# Engineering a minibinder against the UPF0102 protein AKJ29_16375

The target was the UPF0102 protein AKJ29_16375 from Paracoccaceae.

Target sequence: MSGKTSYLAGIAAENAVSVDYAQKGHDIAARRWRGKGGEIDLVAKDGDGFIFIEVKKARDFARAAERLTKRQLFRIYNAASEFVAQQPKGMLTPIRIDVALVNQFGERKIIENVSAY

Starting binder sequence: DEREEYLREFVERLVKTYSVEDLRIIVKRGQRLMAQAAKAGDEDAFGDIGLIVIYIAAKLPDDQ

Computed backbone of the complex, before any changes:
Amino acid sequence: MSGKTSYLAGIAAENAVSVDYAQKGHDIAARRWRGKGGEIDLVAKDGDGFIFIEVKKARDFARAAERLTKRQLFRIYNAASEFVAQQPKGMLTPIRIDVALVNQFGERKIIENVSAY
Amino acid sequence: DEREEYLREFVERLVKTYSVEDLRIIVKRGQRLMAQAAKAGDEDAFGDIGLIVIYIAAKLPDDQ
Repeated sequence: MSGKTSYLAGIAAENAVSVDYAQKGHDIAARRWRGKGGEIDLVAKDGDGFIFIEVKKARDFARAAERLTKRQLFRIYNAASEFVAQQPKGMLTPIRIDVALVNQFGERKIIENVSAY
Repeated sequence: DEREEYLREFVERLVKTYSVEDLRIIVKRGQRLMAQAAKAGDEDAFGDIGLIVIYIAAKLPDDQ
């Protein structure tokens, strides 16, 4: 069970989550977007703004949530700010940060709007 | 790490103490505090409150 298996499982979880957002009308603007301070798993459009989505997978939703670290949360915040700074409205662009939890059965629990600014 | 373990244990106590309805209120208030911390540039508060919010929300049943 190596990096290829983990990589494929990670891609599958991200794809399932991206479909969930697309079905709600949020087109995907970027995947695995890299900034100077961090990487964002998925970026989805939300009107004139964007939703920045971190995907965590584990055996159950609680364990998936516990894989998120304080440092990673700050990196997501910084990467989201960097992303919108490149948009036409700059830092006036609405930002929403979501966390998508995926369990061992491929079920998703979306924790929406952990930060709106 | 040790800080994150402390936060997990704190959340477990909250979940045992409060109803689902009260925990949802705590989550919504935490989200507002995260937004305030982000505007203030308070990285430490943003991270701590963020983990608490996410850990609680992961243990709650879906709204709908």

All structures and effects described here were computed, and none was confirmed by experiment.

## Helix 3 and its neighbors

The first mutant combined the binder substitutions I54L and P61N, and predicted affinity decreased sharply. Ile54, in helix 3, had rested against a hydrophobic patch formed by the target's Ala65, Leu68, Leu73, Val99 and Val114, while Pro61, in the following loop, had only grazed target Lys109. The mutant could not be placed reliably on the target. Leucine matches isoleucine in size but branches differently, so the patch may be sensitive to shape, although losing the rigid proline could also have mattered.

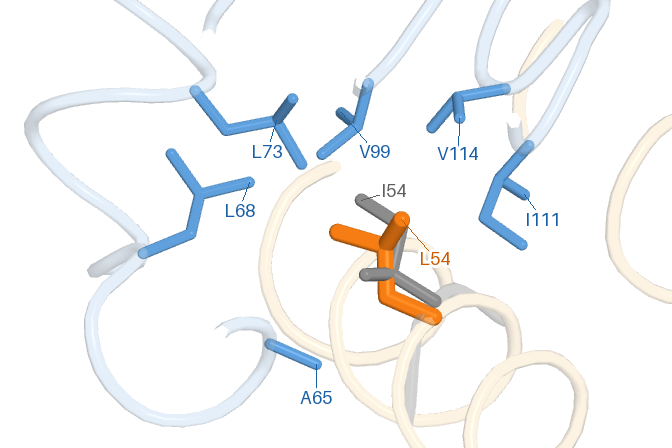
I54L is shown with the old side chain in gray, the new one in orange, and target Ala65, Leu68, Leu73, Val99, Ile111 and Val114 in blue. The close-ups each come from a single predicted structure, whose polar contacts are dashed; a bond that most other predictions lack is treated as absent in the text.

With M34H in helix 2 and D44P in helix 3, the modelled interaction got weaker than in the starting design. His34 kept the methionine's contact with target Val114 and added hydrogen bonds to that residue's backbone and to target Ser115. Pro44, however, gave up a salt bridge to target Lys70, and binder Asp48 stopped packing against the same lysine. These losses, or proline's tendency to disturb a helix, may have outweighed the new bonds.

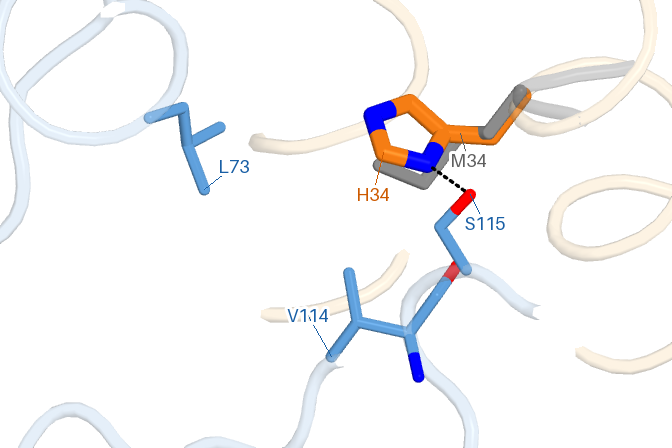
M34H is shown beside target Leu73, Val114 and Ser115.

Two substitutions in helix 3, F46R and Y55I, made predicted binding much weaker. Phe46 had lain against the target's Leu73, Tyr77 and Ser115, and Tyr55 against its Ala65 and Glu66. Without the two rings, no dependable binding arrangement emerged. A charged arginine probably suited the largely nonpolar surface poorly, but its effect could not be separated from the loss of the tyrosine.

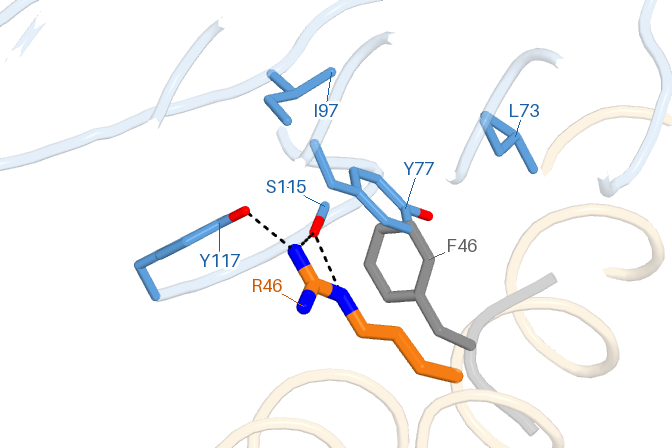
F46R appears with target Leu73, Tyr77, Ile97, Ser115 and Tyr117.

The next mutant carried D48N, I54H and D62P, and it showed a large decrease in predicted affinity. It removed the charges behind two salt bridges, from Asp48 to target Lys70 and from the loop residue Asp62 to target Lys109. It also put a polar ring at the position that had faced the hydrophobic patch. Any of these changes could explain why its placement on the target was uncertain.

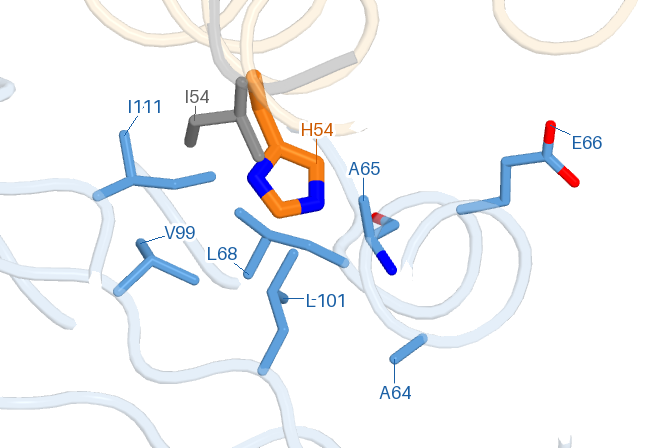
I54H is laid onto the earlier design's pose, near target Ala65, Leu68, Val99, Leu101 and Ile111.

## Helices 1 and 2 alongside helix 3

Predicted binding was also much weaker with R8K, Q31E and G47S, one substitution in each helix. Lys8 touched target Glu66 as the arginine had. Gln31 had hydrogen-bonded to the backbone of target Glu112 and Asn113, but Glu31 hardly engaged that stretch, perhaps because glutamate lacks the amide's hydrogen-bond donor. Ser47 pressed against target Lys70, which the glycine had only brushed, and binder Asp48 lost its packing there.

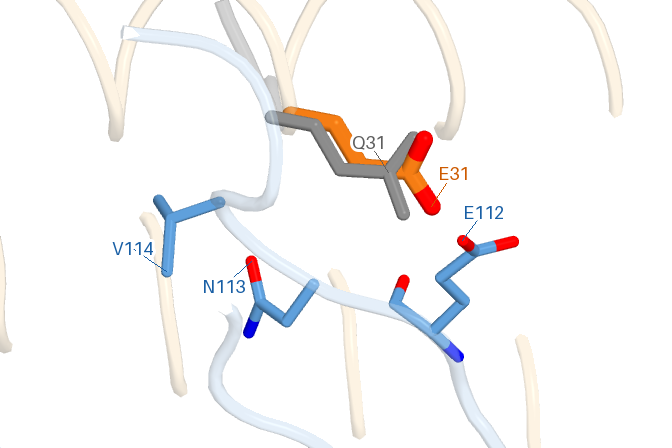
Q31E is shown next to target Glu112, Asn113 and Val114.

Combining R8M, A38E and D44E decreased predicted affinity. Met8 still lay against target Glu66. In helix 2, Ala38 had touched target Tyr77 and hydrogen-bonded to it through the backbone, and Glu38 likewise offered both packing and a hydrogen bond. Glu44, despite keeping the negative charge, lost the salt bridge to target Lys70, a reminder that ion pairs depend on geometry too. Binder Gln31 and Asp48 also lost packing contacts, so the cause remained ambiguous.

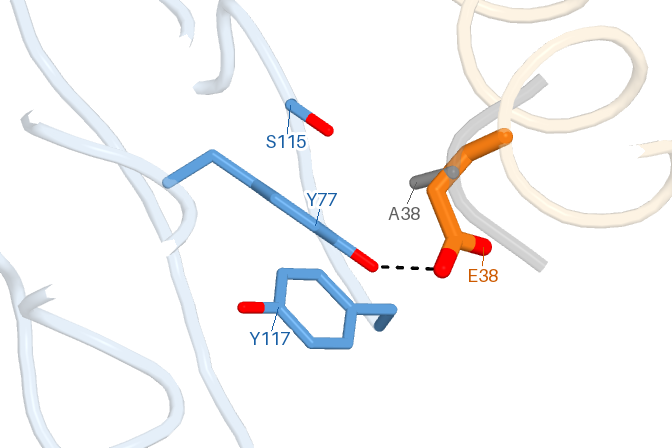
A38E is drawn with target Tyr77, Ser115 and Tyr117.

The modelled interaction got much weaker when M34L, F46Y and G47S were made together. Leu34 preserved the contact with target Val114. Tyr46 kept target Tyr77 but lost the phenylalanine's other partners, Leu73 and Ser115, suggesting that even an added hydroxyl was hard to accommodate. As in the earlier mutant containing G47S, the serine met target Lys70 while binder Asp48 lost its packing, so it may have shared responsibility.

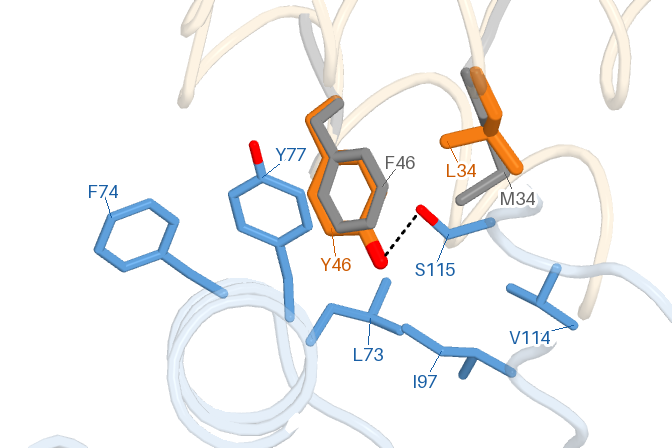
F46Y and M34L appear among target Leu73, Phe74, Tyr77, Ile97, Val114 and Ser115.

For R8K with I54K, predicted affinity decreased steeply. No reliable complex was obtained, so the new contacts were unknown. R8K conserved the positive charge near target Glu66, whereas I54K introduced a charge where isoleucine had met nonpolar side chains. The cost of stripping water from that lysine was the likelier explanation.

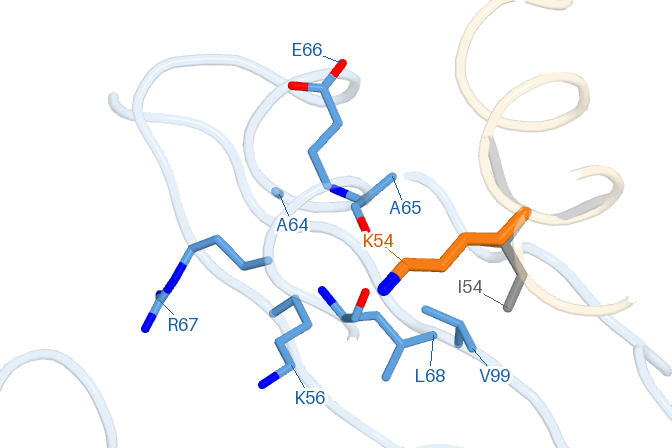
I54K is superimposed on the earlier design's pose, with target residues including Lys56, Ala65, Glu66, Leu68 and Val99.

Q31A and A38L, both in helix 2, gave weaker predicted binding. Ala31 could not reproduce the glutamine's hydrogen bonds to the backbone of target Glu112 and Asn113, and only skimmed the surface. Leu38 stayed against target Tyr77, though without the alanine's backbone hydrogen bond. The lost polar contacts were a plausible cause, and the starting sequence remained the best design so far.

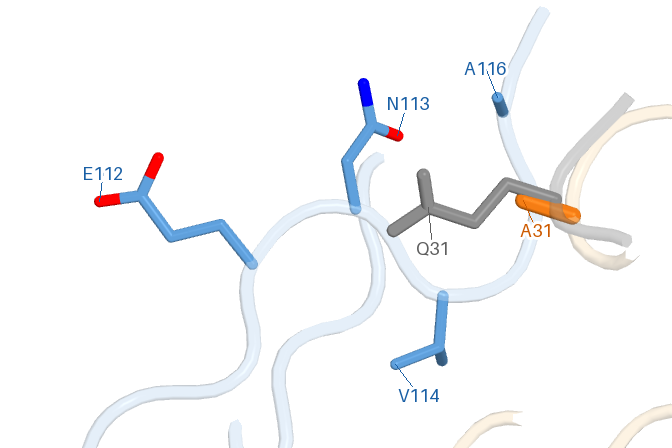
Q31A is shown with target Glu112, Asn113, Val114 and Ala116.

R8I and A38I, in helices 1 and 2, gave stronger predicted binding. Ile8 retained the contact with target Glu66, and Ile38 packed against target Tyr77 without the former backbone hydrogen bond. A branched nonpolar side chain may cover that ring better than alanine does. Binder Tyr55 gained a hydrogen bond to the backbone of target Leu68, but this bond had also appeared in mutants with lower predicted affinity, so the contacts did not fully explain the gain. Both substitutions were carried forward in the new best design so far.

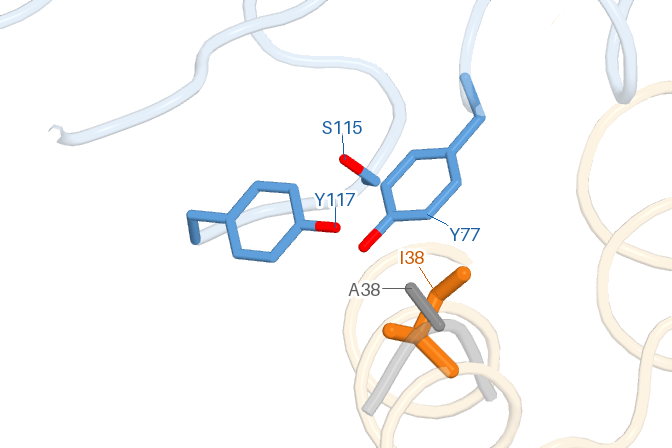
A38I is shown beside target Tyr77, Ser115 and Tyr117.

## The hydrophobic face of helix 3

Adding E4W, G47L and I54W to that design greatly decreased predicted affinity. Glu4, in the N-terminal loop, had touched target Thr69 and hydrogen-bonded to the backbone of target Lys70. Gly47 had sat close to the target's Lys70, Leu73 and Phe74, and Ile54 had occupied the hydrophobic patch. All three replacements were bulkier, so crowding may explain why the mutant found no convincing position on the target.

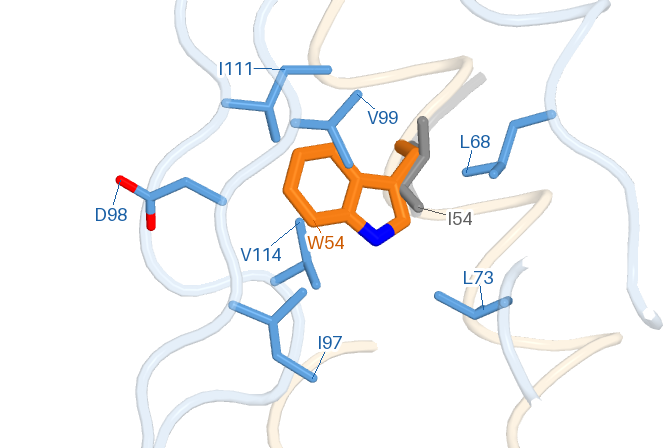
I54W is laid onto the earlier design's pose, among target residues including Leu68, Leu73, Val99, Ile111 and Val114.

With V20I, R32E and I54V, the modelled interaction got stronger. Positions 20 and 32, in helix 2, made no lasting target contact before or after. Compared with Ile54 in the best design so far, Val54 kept the target's Leu68, Val99 and Val114, lost Leu73, and gained Ala65 and Ile111. Binder Gln31 also recovered its packing against target Asn113. Valine, smaller than isoleucine but also beta-branched, may have seated the helix better, although indirect effects of the other substitutions could not be excluded. All three were kept in the best design so far.

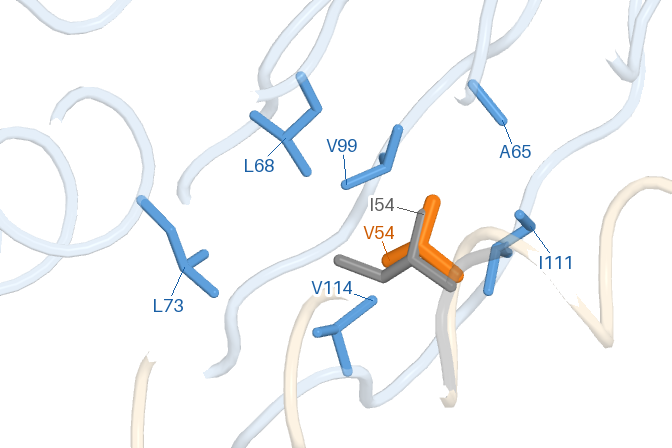
I54V appears with target Ala65, Leu68, Leu73, Val99, Ile111 and Val114.

The pair F46Q and L51M made predicted binding far weaker. Met51 retained the leucine's contacts with target Leu68, Thr69 and Lys70. Phe46 had packed against the target's Leu73, Phe74 and Tyr77, whereas Gln46 merely grazed Phe74 and Tyr117, and binder Ile38 lost its contact with target Tyr77. Together with the arginine and tyrosine mutants, this suggested a preference for a nonpolar ring at position 46, though that position was never changed alone.

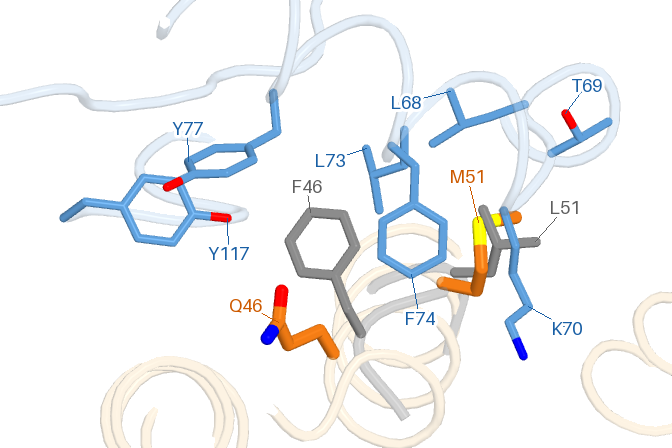
L51M and F46Q are drawn with target Leu68, Thr69, Lys70, Leu73, Phe74, Tyr77 and Tyr117.

## From the chain ends to the central patch

Predicted affinity was essentially unchanged by K28R, K59R and D63E. Positions 28 and 63 had no persistent contact with the target in either form. At the end of helix 3, Arg59 kept the lysine's contact with target Ala62 and formed a salt bridge to target Glu66, but it also approached the positively charged target Arg63. Attraction and repulsion may have roughly cancelled, and the substitutions were not retained.

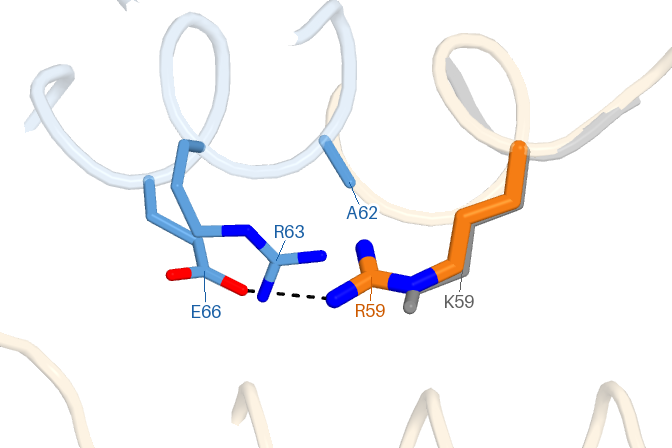
K59R is shown near target Ala62, Arg63 and Glu66.

After I38T and V54E, the modelled interaction got far weaker. Ile38 had rested against the target's Tyr77 and Tyr117, and Val54 against the hydrophobic patch. Both replacements were more polar, and the mutant's binding mode could not be established. Glutamate at position 54 presumably faced the same burial penalty as lysine, while threonine offered the tyrosines less nonpolar surface.

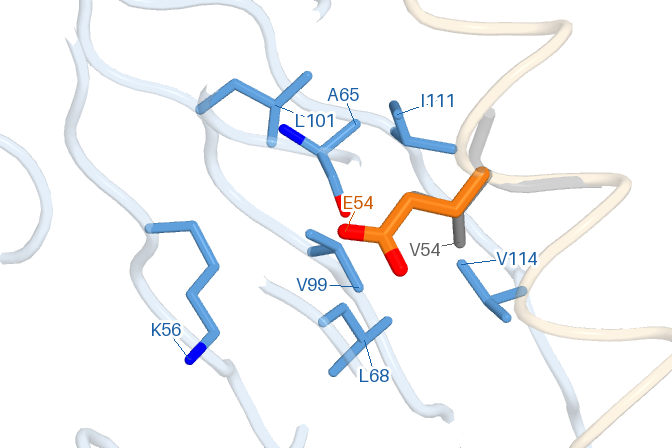
V54E is overlaid on the earlier design's pose, with target residues including Ala65, Leu68, Val99, Leu101, Ile111 and Val114.

A mutant bearing E2I, E4D and A57L showed a large decrease in predicted affinity. Ile2 lost a marginal contact with target Thr69. Asp4, shorter than glutamate, no longer packed against target Thr69 and Lys70 or bonded to the latter's backbone. In helix 3, Leu57 kept the contact with target Ile111 and added a backbone hydrogen bond to target Lys109, while binder Gln31 lost its bond to target Glu112 and its packing against Asn113. Reduced reach at position 4 and added bulk at position 57 were both possible causes.

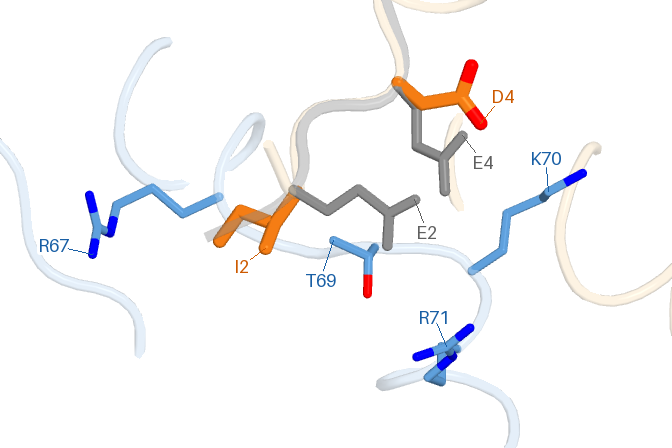
E4D and E2I appear beside target Arg67, Thr69, Lys70 and Arg71.

## The whole interface

The best design overall carried R8I, V20I, R32E, A38I and I54V. Its predicted binding was much stronger than that of the starting design, and its interface was modelled with confidence.

Final binder sequence: DEREEYLIEFVERLVKTYSIEDLRIIVKRGQELMAQAIKAGDEDAFGDIGLIVVYIAAKLPDDQ

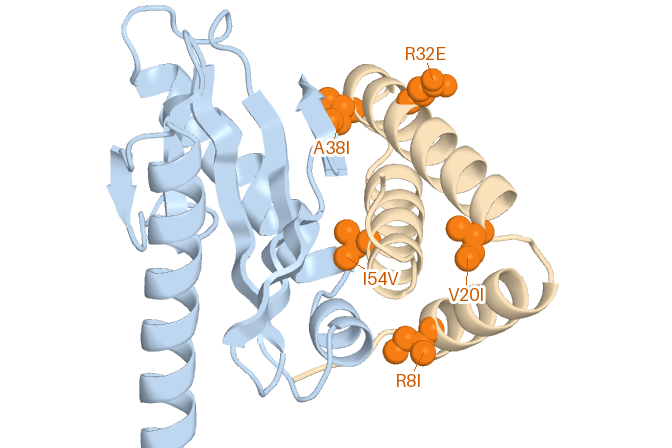
The final complex is shown with the target in pale blue, the binder in pale orange, and the side chains that differ from the start as orange spheres.

The predictions favored a closely fitted hydrophobic face on the binder. Position 54 suited a compact, beta-branched side chain against the target's Ala65, Leu68, Val99, Ile111 and Val114, with binder Leu51, Tyr55 and Ala57 extending the contact. Phenylalanine at position 46 met target Leu73, Phe74 and Tyr77. Isoleucines at positions 38 and 8, favored as a pair, lay against target Tyr77 and Tyr117 and against target Glu66, respectively.

Around that face, the favored designs kept polar side chains of suitable reach: Glu4 and Gln31 for hydrogen bonds to the target backbone, and Asp48 and Asp62 for salt bridges to target Lys70 and Lys109. The predictions disfavored mutants with charged, polar or bulky residues, or even leucine, at position 54, as well as those that made position 46 more polar, enlarged Gly47, shortened Glu4 or removed the amide of Gln31. Because every mutant combined substitutions, each of these preferences remained an inference.